# Substitutions in a minibinder against a Ubiquitin Mut7-C domain-containing protein

The target is a bacterial Ubiquitin Mut7-C domain-containing protein.

Target sequence: MQVRVKLYATLSRYLSNTAPGIPFEIEVPSGTTVADLVNRLKLPREEVKLFFVKGRARPIDWPLESGDEVGIFPLIGGG

Starting minibinder: DRMLIQTIKDVLEPWEEGDKEENLPAVTKYLTDIVNNNPAFLPDRLIRLVRKVAKSQTLEDMNELIRYVKQL

All structures and binding changes here are computational predictions rather than measurements.

## D10I, E17L and E22A

In the binder's first helix, D10 rests on target Y8 and E17 grazes target K6; in the second, E22 lies against target R56. The mutant and its parent, the starting design, are predicted to bind about equally, so the parent stays.

I10 reaches target F73 as well as Y8, A22 still meets target R56, and L17 has no lasting partner. Binder V11 loses target F52, which may offset the added nonpolar contact.

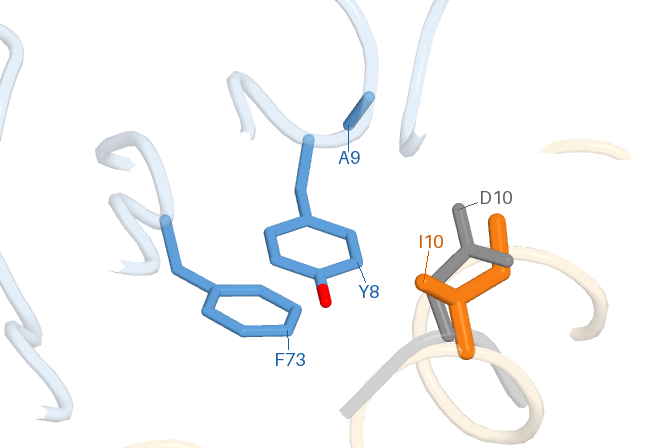
D10I beside target Y8, A9 and F73, with the old side chain gray, the new one orange and target residues blue. Here and below, any dashes link polar atoms that lie close in one sampled model; the discussion ignores those that don't recur across predictions.

## I47V

I47 sits in the binder's third helix, off the interface. The I47V mutant keeps roughly the same predicted affinity and is not adopted. Valine is likewise out of contact, so the lost carbon probably matters little.

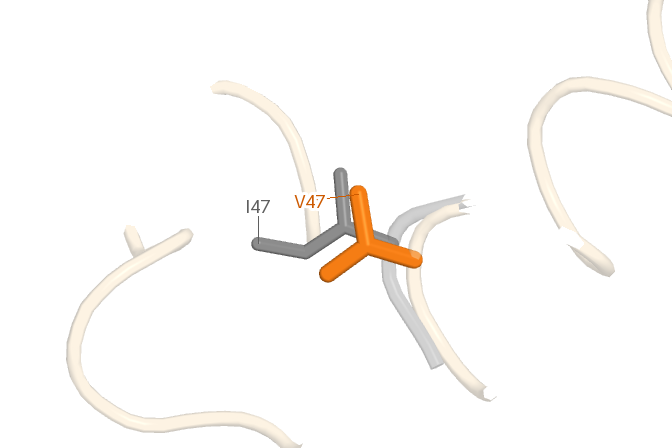
I47V, with no target residue near enough to draw.

## M3L, A26V and Y30R

Binder M3, in helix 1, touches target T10. In helix 2, A26 brushes target L50 and A57, while Y30 nestles among target K49, L50, F73 and P74 and hydrogen-bonds to the P74 backbone. Introduced together, these substitutions severely impair predicted binding and are dropped.

The mutant cannot be placed reliably on the target. Losing the tyrosine's ring and hydroxyl is a plausible cause, though its effect is not isolated.

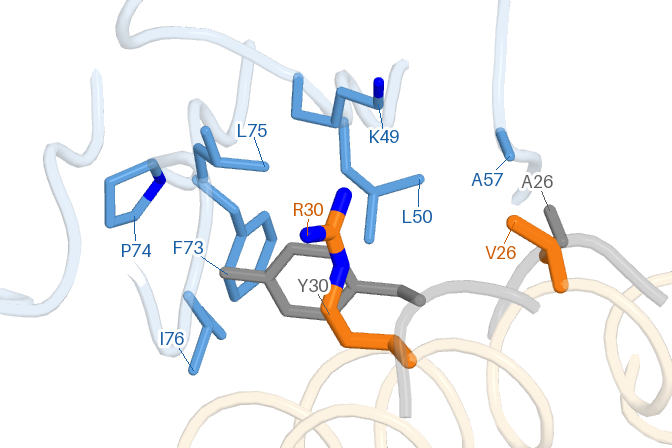
Y30R and A26V among target K49, L50, A57, F73 and P74.

## E17Q, G18D and Y30I

Binder E17 and the loop residue G18 only skim target K6 and G55, respectively, whereas Y30 fills the site around target L50 and P74. With these substitutions, the binder is expected to bind far less readily, and the parent stands.

No dependable binding geometry emerges. Isoleucine is hydrophobic but offers neither a flat ring nor a hydroxyl, and replacing glycine could also strain the loop.

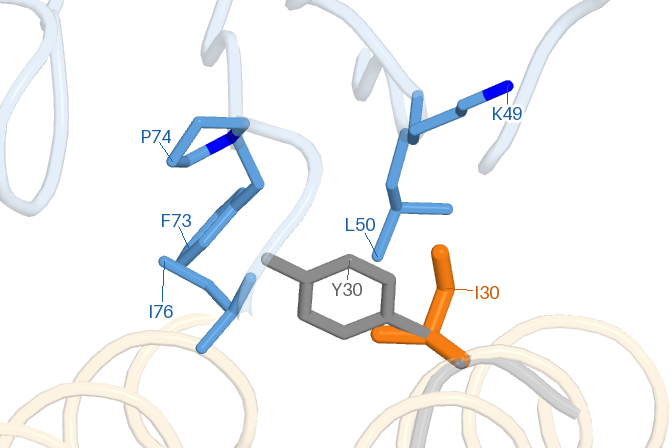
Y30I laid onto the parent's pose, near target K49, L50, F73 and P74.

## V11W

V11, in the binder's first helix, contacts the target rings F52 and F73. Against the parent, the mutant has about the same modelled affinity and is not retained.

W11 touches only F73 of that pair, while binder E13 gains a salt bridge to target K6. The larger side chain seems to be accommodated without fitting better.

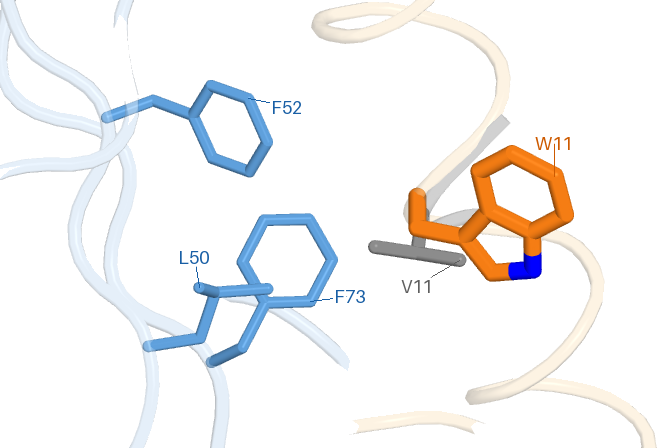
V11W beside target L50, F52 and F73.

## E13D, E22R and Y30D

Binder E13, in helix 1, hydrogen-bonds to target Y8, E22 leans on target R56, and Y30 bonds to the backbone of target P74. This mutant loses much of its predicted affinity and is discarded.

Its contacts are uncertain. Aspartate at position 30 would put charge against a largely nonpolar patch, and arginine at 22 could repel target R56.

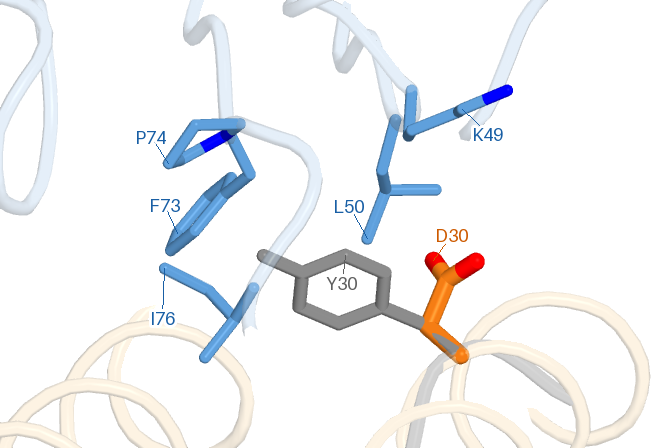
Y30D superimposed on the parent's pose, with target K49, L50, F73 and P74.

## N23R, A26I and Y30H

In binder helix 2, N23 touches target F52 and R56 and hydrogen-bonds to the backbone of target G55 and A57. A26 and Y30 follow along the same face, by target L50. Together the substitutions greatly impair computed binding, leaving the parent in place.

No trustworthy arrangement is found. Histidine may be too short to replace tyrosine, and arginine is unlikely to reproduce asparagine's hydrogen bonds, but the contributions cannot be separated.

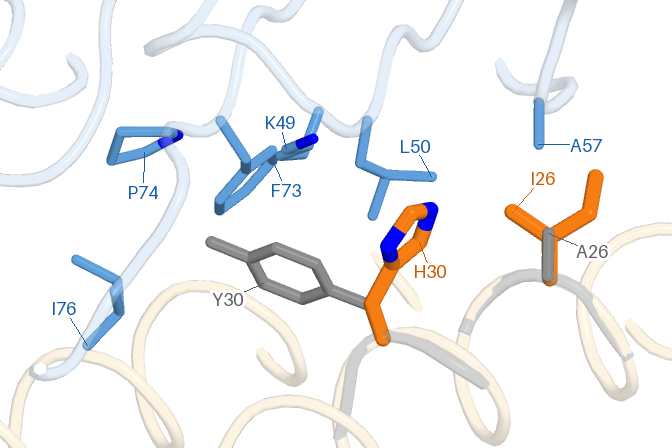
Y30H and A26I laid onto the parent's pose, near target K49, L50, A57, F73 and P74.

## N23K

Here binder N23, whose amide bonds to the target backbone at G55 and A57, changes alone. The binder is now predicted to bind less readily, so asparagine stays.

Lysine still touches target F52 and R56 but makes neither hydrogen bond. Binder D19 also loses its backbone bond to target G55, and binder P14 its contact with target F73. The short amide probably holds the binder in register with this target loop, as a long, flexible amine cannot.

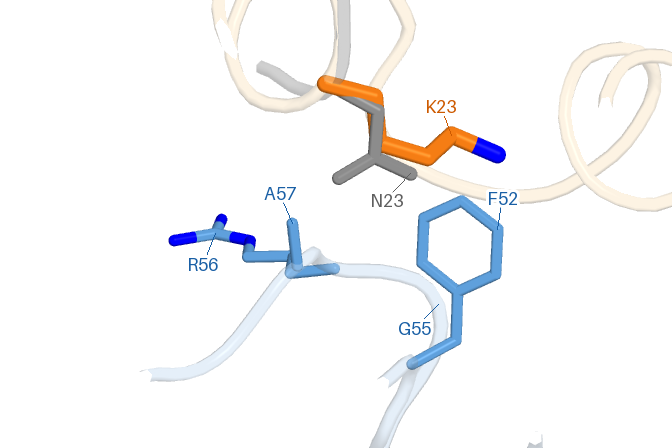
N23K with target F52, G55, R56 and A57.

## D10I, P14F and N37H

In binder helix 1, D10 meets target Y8 and P14 rests on target F52 and F73; N37, in helix 2, just reaches target G78. Mutant and parent come out about level in predicted binding, and the parent is kept.

F14 contacts target Y8, F52 and F73, I10 adds target F73, and H37 skims the target's tail, where binder N38 gains a hydrogen bond to the I76 backbone. Binder V11 again loses target F52, so the larger groups may mostly redistribute the packing.

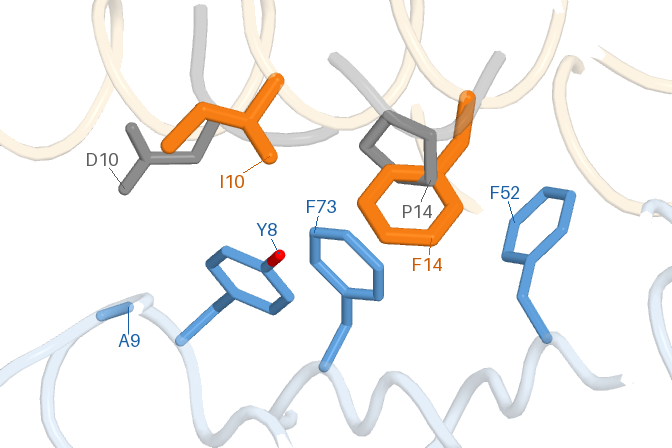
P14F and D10I against target Y8, A9, F52 and F73.

## V11W, D19W and N37S

The binder's loop residue D19 forms a salt bridge with target R56 and a backbone hydrogen bond with target G55. V11 lies on target F52 and F73, and N37 near target G78. The mutant suffers a large loss of predicted affinity and is set aside.

Its position on the target is unresolved. Since V11W alone is tolerated and N37 is peripheral, suspicion falls on D19W, which trades a charge pair for bulk, although a combined effect is possible.

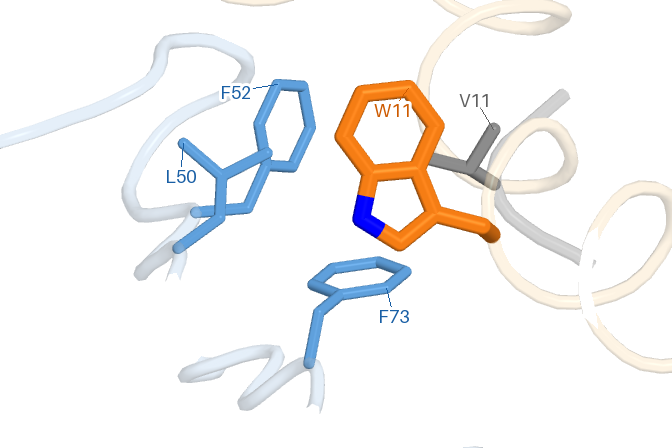
V11W near target L50, F52 and F73.

## V11F, G18L and N23Y

Binder V11 touches target F52 and F73, G18 borders target G55, and N23 bonds to that same target loop. In combination, these substitutions sharply impair modelled binding and are not kept.

The complex is too uncertain to assign contacts. Losing the asparagine amide would fit the N23K result, and crowding from three larger side chains may add to the cost.

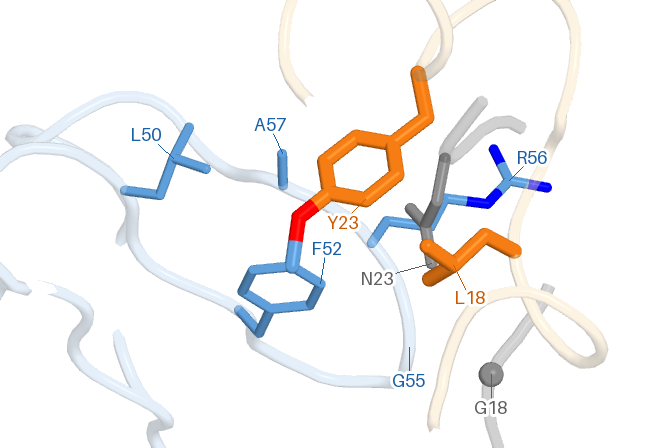
N23Y and G18L with target L50, F52, G55, R56 and A57.

## T7I

T7, in binder helix 1, sits against target I76. With isoleucine there, the binder is expected to bind much as before, and the parent remains.

I7 touches target A9 as well as I76, but binder L4 loses I76 and binder K29 approaches the like-charged target K49. These changes may cancel.

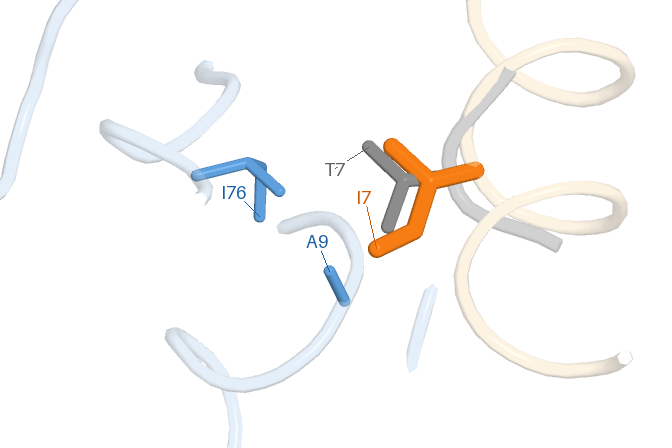
T7I beside target A9 and I76.

## P14E

Binder P14 lies within helix 1, against target F52 and F73. Compared with the parent, the P14E mutant is predicted to bind far more tightly, and it becomes the new parent.

E14 retains both ring contacts, lies against and hydrogen-bonds to target Y8, and forms a salt bridge with target K6. Binder D10 also gains target F73. Glutamate's methylenes apparently cover the aromatic patch while its carboxylate satisfies the polar rim. Removing proline may also steady the helix, but the mutant containing P14F removes it without a net gain, which points toward the polar contacts.

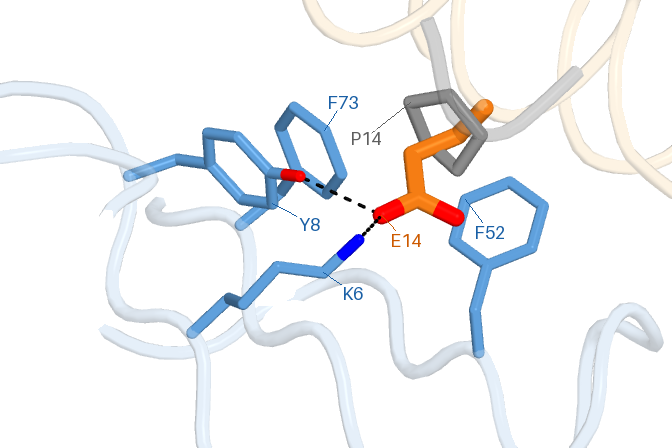
P14E with target K6, Y8, F52 and F73.

## R2H, E13R and K55R

In the new parent, binder R2 and E13 in helix 1 and K55 in helix 3 have no persistent target contact; E13 no longer bonds to target Y8. The mutant gains predicted affinity, and all three substitutions are carried forward.

The new residues do not engage the target steadily either, so contacts do not explain the gain, and no single substitution can be credited.

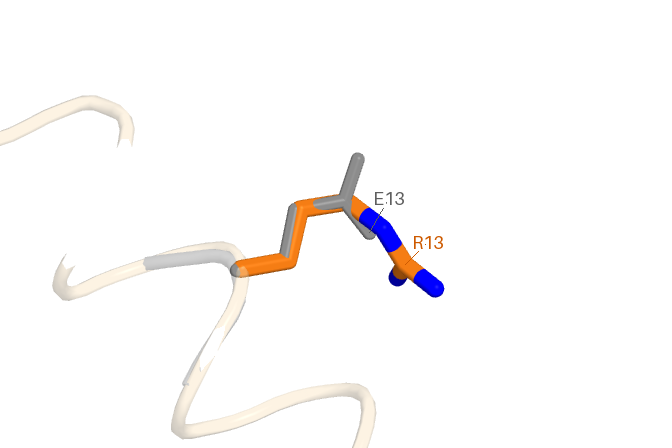
E13R, with no target residue close enough to show.

## P25A, P39A and E60D

Binder P25 in helix 2, P39 in the following loop and E60 in helix 4 all lack a regular target partner. The substitutions have essentially no effect on computed binding and are not taken up.

The replacements also stay off the interface. Binder N23 gains target F52 while binder E22 loses its salt bridge to target R56, suggesting that this bridge is dispensable.

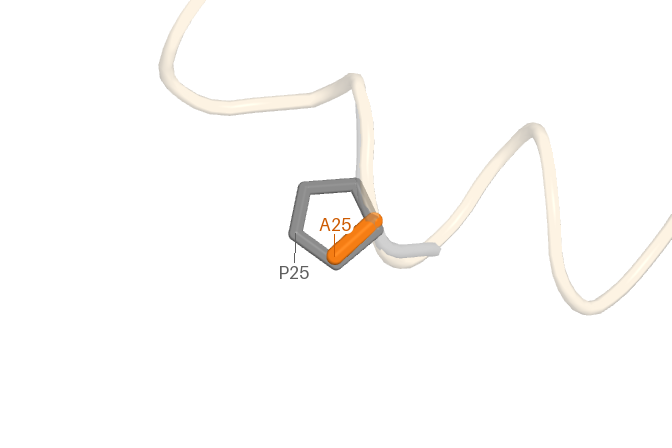
P25A, with no target residue within drawing range.

## E14P

Binder E14 links to target K6 and Y8 while covering target F52 and F73. With proline restored, the binder is predicted to bind far less readily, so glutamate stays.

P14 merely grazes target Y8, and binder D19 loses its backbone bond to target G55. The reversal supports a central role for glutamate even with R2H, E13R and K55R present.

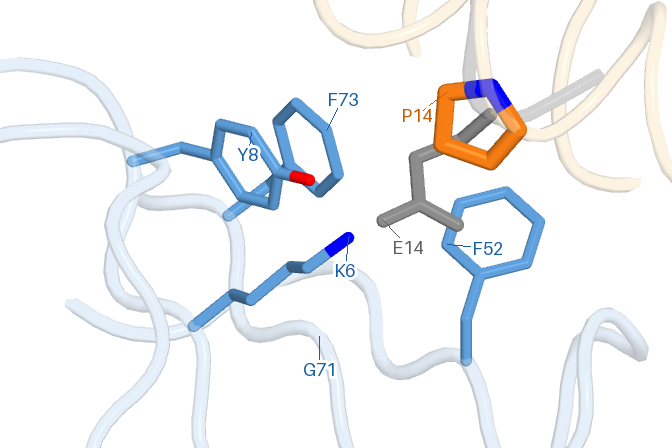
E14P near target K6, Y8, F52, G71 and F73.

## The resulting design

The best design carries R2H, E13R, P14E and K55R. Its interface is modelled with confidence, and it is predicted to bind far better than the starting minibinder.

Final sequence: DHMLIQTIKDVLREWEEGDKEENLPAVTKYLTDIVNNNPAFLPDRLIRLVRKVARSQTLEDMNELIRYVKQL

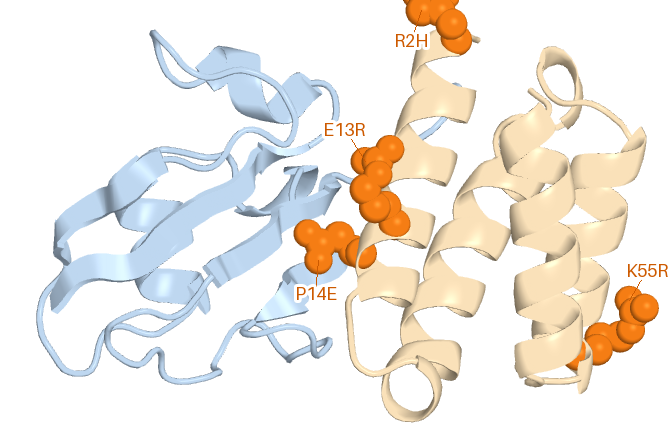
The final complex, with the target pale blue, the binder pale orange and side chains that differ from the start as orange spheres.

## What the target favors

The predictions favor side chains that combine packing with a well-placed polar group. The clearest cases are glutamate at binder position 14, spanning target F52 and F73 to reach K6 and Y8, and asparagine at 23, bonding to the target backbone at G55 and A57. Tyrosine at 30, by target P74, and aspartate at 19, by target R56, also appear worth keeping, though that evidence comes only from combined substitutions. Binder V11, V27 and I34 supply nonpolar support against target F52, F73 and I76.

Extra hydrophobic bulk at binder positions 7, 10, 11 or 14 brings no predicted gain in the mutants tried. The predictions argue against proline at 14, long or bulky replacements at 23, and combinations that give up D19 or Y30.